# Swapping side chains on a minibinder for a flatworm AAA+ ATPase domain

A tryptophan on one of the target's helices offers a broad ring to a binder, with an open strand edge and a proline-rich loop nearby. The target is an AAA+ ATPase domain-containing protein from Macrostomum lignano, and the binder has 75 residues.

Target sequence: MPCSSRFCTRQLWLKTMQSYSDSKISCKVFDSRLRMGGCMMVSGPSRAGKSTFCLRLLSQRLLLFDQPPKRMIWYHGCPQPELHATLRRLGVQVCEGLSNLDLQPHDLIVIDDLLDEAAASRELRHLFTREAHHKPCFVILITQNLFFKGREWRTISINCTYIVLFNNPRDASAVQALSQQCFPKRRTLLVELMDRLVRDGDQRYLLLDFHPASPHELRLRPIFSPMRPRSEFIYKNGSVSALS

Starting binder: MEKITIDEFMERMVEEAKKLGIEVDVRRYSKNKVVLIFFPKKNPRKAYIIDMKDEDALEMYRLLAEHIKEVYGDE

All structures here are modeled, so every binding effect is a prediction, not a measurement. Each step makes swaps in the parent sequence, the best binder so far, and is judged against it.

## Step 1: E23->M/Y48->W

How does binding shift, if at all, with E23->M/Y48->W?

Prediction: It shifts downward. In the parent, loop residue E23 touches target M227, and strand residue Y48 rests against target C27 and V29. The variant cannot be placed reliably, and either swap could be responsible. Both are dropped.

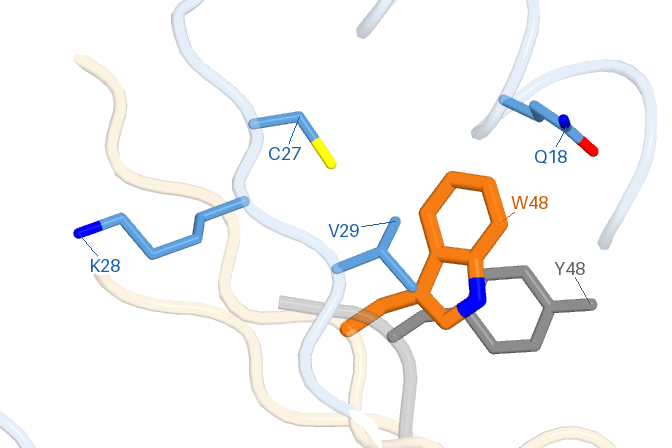
Y48->W near target C27, K28 and V29, with the old side chain gray, the new one orange and target residues blue. Throughout, dashed lines are the polar contacts of just the one model drawn; the text goes by what most predictions agree on, which may be fewer bonds.

## Step 2: R45->M

Weaker or stronger: the binder with R45->M?

Prediction: Stronger. This loop position keeps its backbone hydrogen bonds to target S32 and its contact with R33. Methionine gives up arginine's bonds to the target backbone at I223 and F224 but reaches L63, L64 and P226. In this pose, the nonpolar contacts may outweigh that loss. The variant becomes the parent.

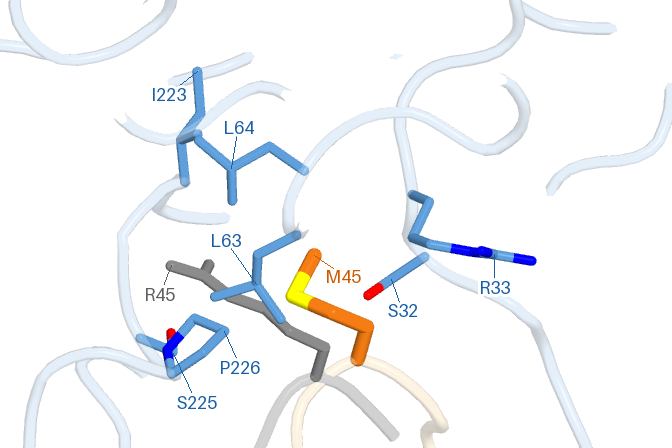
R45->M among target S32, R33, L63, L64 and P226.

## Step 3: D25->L/I49->L

What's the binding verdict on D25->L/I49->L?

Prediction: Unfavorable, with weaker binding. Binder D25 only grazes target Y235, whereas I49 pairs its backbone with target K28 and nestles against P215, E217 and L218. The variant finds no dependable placement, and the two strand swaps cannot be judged separately. Neither is kept.

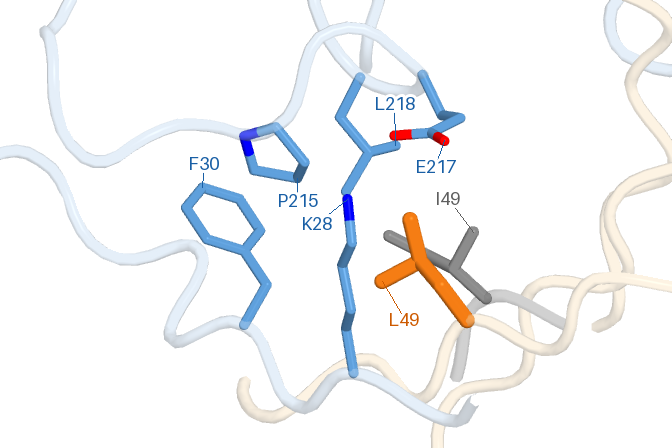
I49->L beside target K28, P215, E217 and L218.

## Step 4: D51->M

Does D51->M strengthen, weaken or preserve binding?

Prediction: It weakens it, by this estimate. Strand residue D51 pairs its backbone with target S26 and sits near the like-charged E217. Removing that repulsion might seem helpful, yet the modeled complex becomes uncertain, and the contacts do not say why. D51 stays.

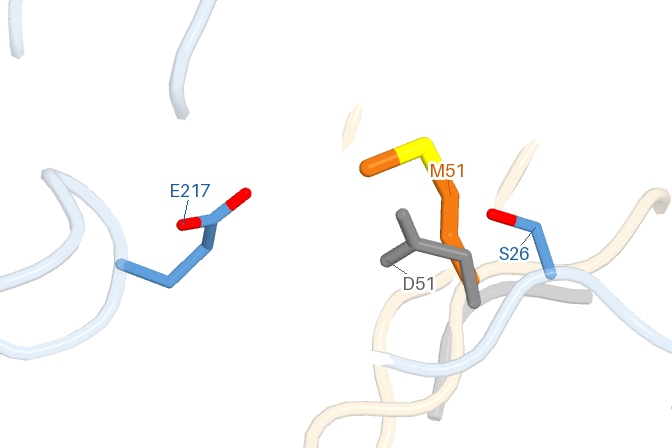
D51->M near target S26 and E217.

## Step 5: V14->I

Is binding lower or higher after V14->I?

Prediction: Lower. Neither residue at this first-helix position touches the target consistently. The binder shifts, however, separating its I22 from target R10 and its F38 from target L14 and M17. The extra bulk may act indirectly through the binder's own packing. V14 stays.

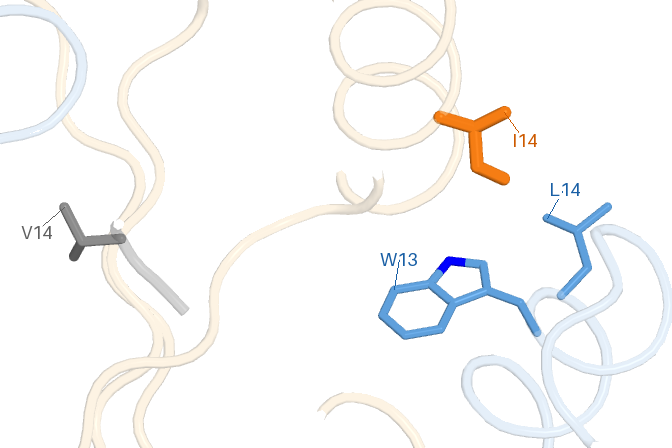
V14->I near target W13 and L14, with the old binder overlaid on the new pose.

## Step 6: Y29->L

Which way, if any, does Y29->L shift binding?

Prediction: Sharply upward. On the first strand, tyrosine touches target E217 and L243, while leucine keeps only E217. The binder repositions: its D25 meets target P222, and its R27 lies against R221 and hydrogen-bonds to the L220 backbone. Binder contacts with target T9, R10 and W13 are lost around the first helix. The smaller side chain may let the strand settle against the target loop. This becomes the parent.

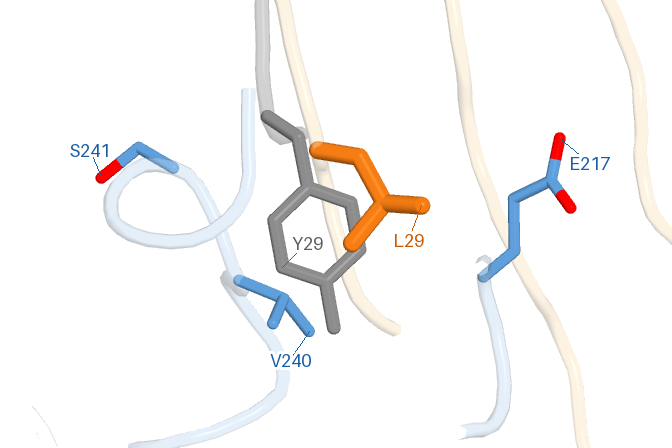
Y29->L near target E217, V240 and S241, with the old binder overlaid on the new pose.

## Step 7: F39->R/N43->S

Weaker or stronger with F39->R/N43->S?

Prediction: Weaker. Loop residue F39 covers target P222, F224, S225 and P226. Arginine retains the prolines and hydrogen-bonds to the F224 backbone, but covers less. Position 43 only brushes target L63 either way, and binder R27, M45 and K46 each lose a contact. Losing the ring is a plausible but unisolated cause. Both swaps are dropped.

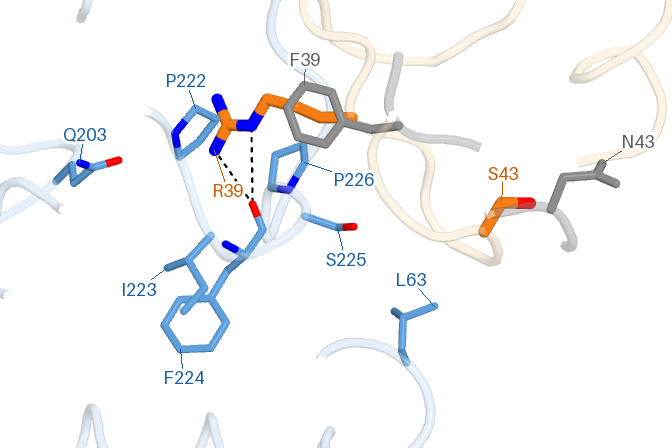
F39->R/N43->S near target L63 and the P222 to P226 loop.

## Step 8: F39->V

What's the verdict on F39->V?

Prediction: Strongly unfavorable, with much weaker binding. The model no longer settles on a placement. Valine is nonpolar but probably too short to span target P222 to P226, suggesting that the breadth of the ring matters. F39 stays.

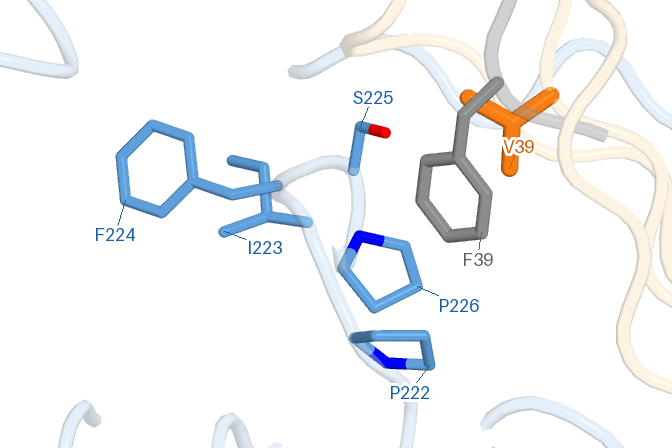
F39->V beside target P222, F224 and P226, with the variant overlaid on the earlier pose.

## Step 9: H67->D

Would H67->D strengthen, weaken or preserve binding?

Prediction: It preserves it, by this estimate. On the second helix, aspartate keeps histidine's contact with target W13 and adds a salt bridge to R10. Binder D51 and M60 also gain contacts. The cost of stripping water from the charges may offset these gains. The parent is unchanged.

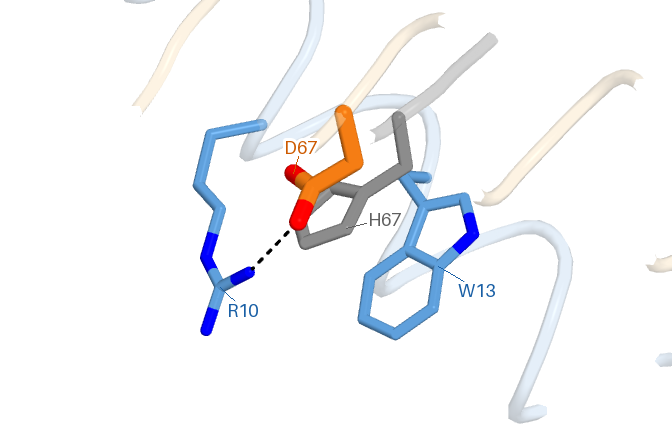
H67->D beside target R10 and W13.

## Step 10: I49->Q

Is binding lower or higher after I49->Q?

Prediction: Much lower. Glutamine keeps the backbone pairing with target K28, but trades P215 and E217 for F30, and the binder adopts a different pose. Isoleucine's compact, nonpolar shape may be what holds the original arrangement. I49 stays.

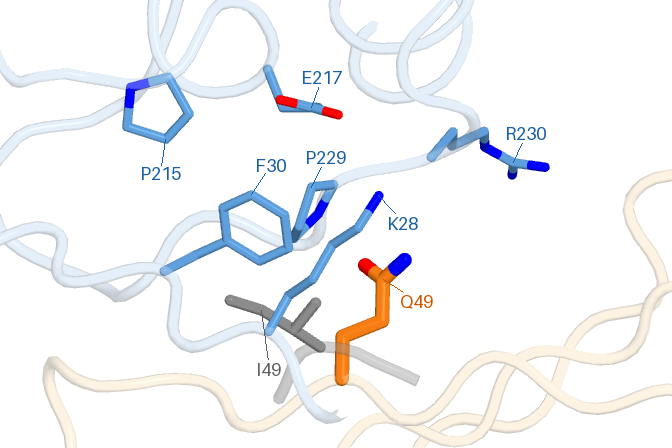
I49->Q with target K28, F30, P215 and E217.

## Step 11: I49->H

How, if at all, does I49->H shift binding?

Prediction: Sharply downward. Histidine also keeps target K28 while leaving P215 and E217 for F30. As the binder moves, its M45 and D56 gain contacts, but D25 and R27 lose their hold on target L220 to P222. A flat, polar ring seems a poor substitute here. The swap is dropped.

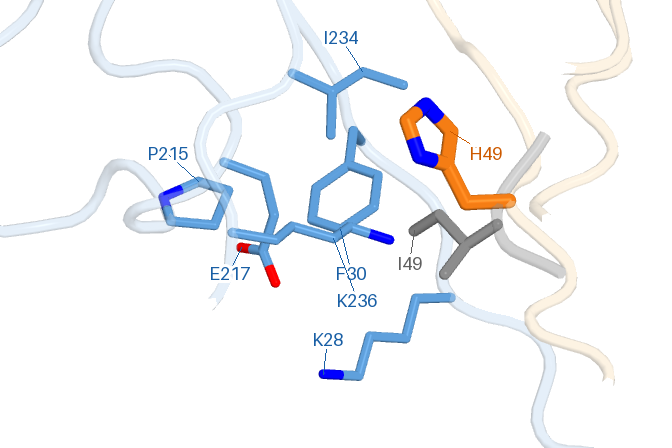
I49->H with target K28, F30, P215 and E217.

## Step 12: I37->L/M45->R

Weaker or stronger: the binder with I37->L/M45->R?

Prediction: Stronger. On the second strand, L37 keeps target P222 and releases L218. The restored R45 has fewer packing contacts than methionine but hydrogen-bonds to the target's I223 backbone. Binder D25 gains target P226 and a bond to the M227 backbone, and binder R28 gains Y235, though R27 loses R221. Neither swap can be credited alone, and position 45's preference may depend on its surroundings. Both enter the parent.

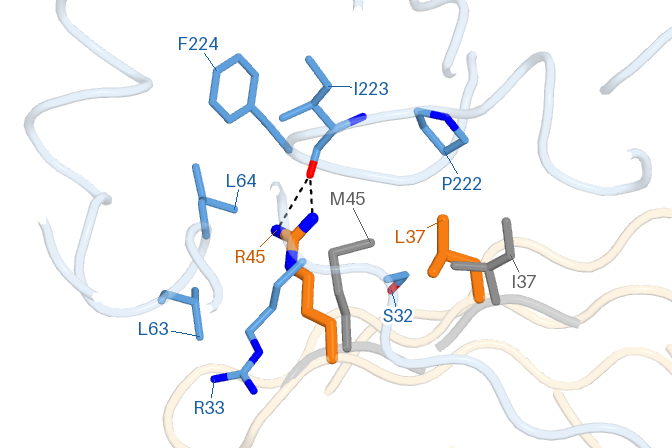
I37->L/M45->R near target S32, R33, P222 and I223.

## Step 13: E23->F/I50->M

What's the binding verdict on E23->F/I50->M?

Prediction: Indifferent, with no real change. Binder F23 spreads over target P226 to P229 but forfeits glutamate's salt bridge to R228. Strand position 50 touches target C27 either way. Binder S30 and M60 gain contacts while D25 and R28 lose some, so the changes may cancel. Neither swap is kept.

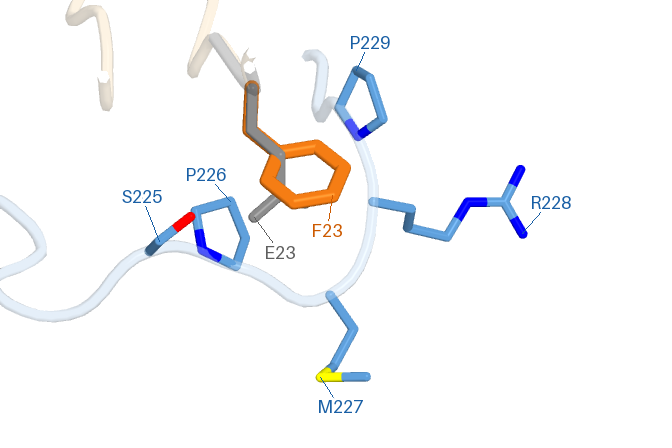
E23->F against target P226, M227, R228 and P229.

## Step 14: I49->M

Does I49->M strengthen, weaken or preserve binding?

Prediction: It weakens it greatly, by this estimate. No trustworthy placement emerges. Methionine is nonpolar, so greasiness alone seems insufficient against target P215 and E217. Isoleucine's branching next to the backbone, which suits strands, may be the key. I49 stays.

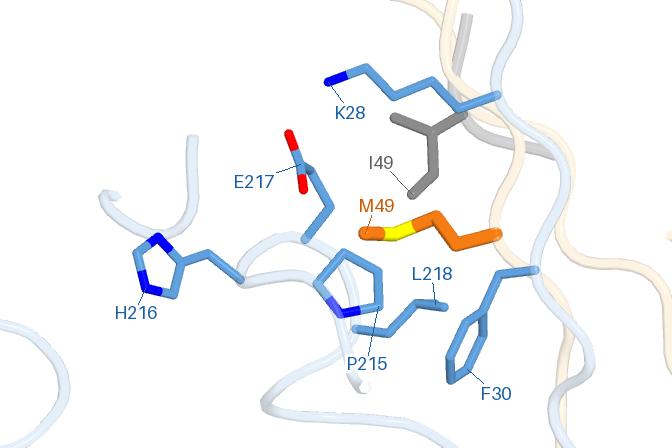
I49->M near target K28, P215 and E217, with the variant overlaid on the earlier pose.

## Step 15: E70->K

Is binding lower or higher after E70->K?

Prediction: Neither; it is essentially the same. Late in the second helix, glutamate touches target T9, while lysine makes no lasting contact. Binder M60 gains target I25, and binder K31 loses Y235. Tolerating a charge reversal suggests a peripheral position. The parent is unchanged.

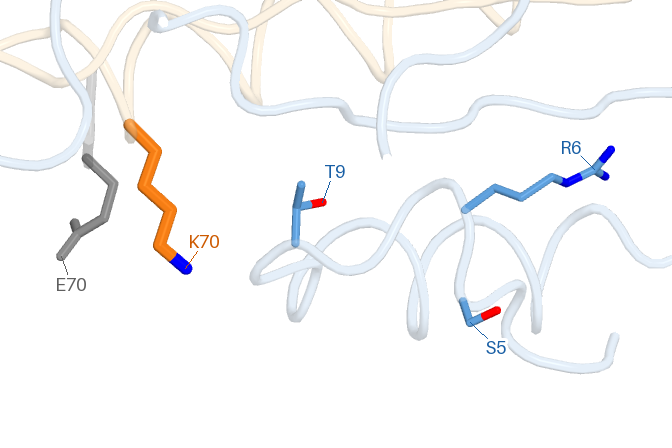
E70->K near target S5, R6 and T9.

## Step 16: L63->I/D74->S

How does binding shift, if at all, with L63->I/D74->S?

Prediction: It doesn't shift appreciably. The binder's helix position 63 loses target W13 and Y20, and its tail loses the salt bridge to target R6. Binder L37 trades P222 for target L218 and R221, and D25 loses its P226 and M227 contacts. These contacts appear dispensable or compensated. Neither swap is kept.

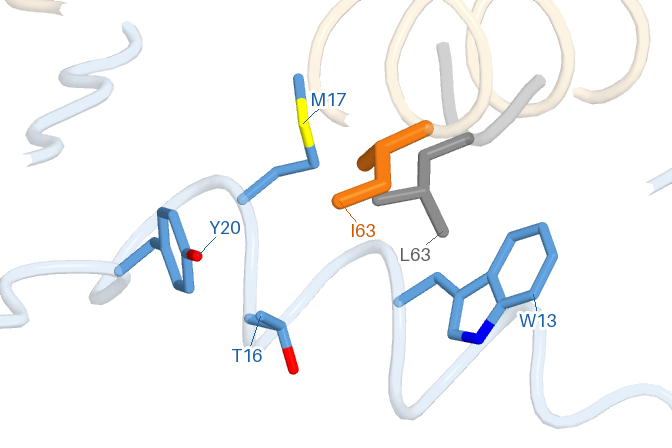
L63->I near target W13, T16, M17 and Y20.

## What does this target want from a binder?

The best design comes from step 12. It differs from the start only by Y29->L/I37->L and is predicted to bind far more strongly, with a confidently modeled interface.

Final binder: MEKITIDEFMERMVEEAKKLGIEVDVRRLSKNKVVLLFFPKKNPRKAYIIDMKDEDALEMYRLLAEHIKEVYGDE

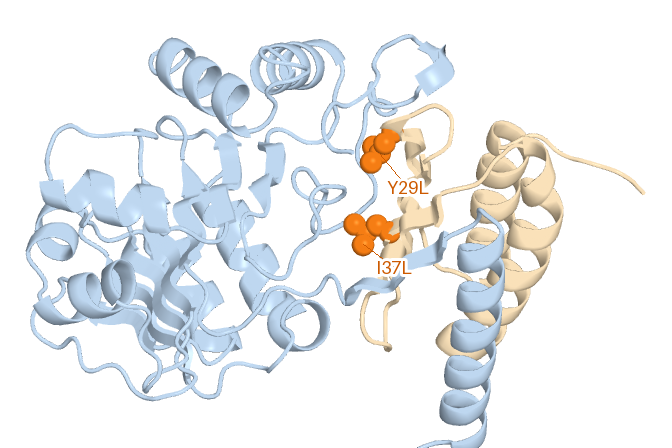
The final complex, with the target pale blue, the binder pale orange and the changed side chains as orange spheres.

The predictions favor a binder strand that pairs through A47, I49 and D51 with target F30, K28 and S26. Position 49 prefers branched, nonpolar isoleucine over glutamine, histidine or methionine, and position 51 prefers aspartate to methionine.

Against the target's long loop, they favor a broad aromatic ring at binder position 39 and leucine rather than tyrosine at 29. Binder D25 and R27 supply hydrogen bonds to that loop's backbone. Position 45 accepts methionine or arginine, with arginine accompanying L37 in the best design.

The binder's second helix covers target W13, M17 and Y20 but appears tolerant at 63, 67 and 70, as does the tail at 74. The predictions argue against shrinking F39, enlarging V14, or assuming that an added salt bridge or more nonpolar surface will improve binding.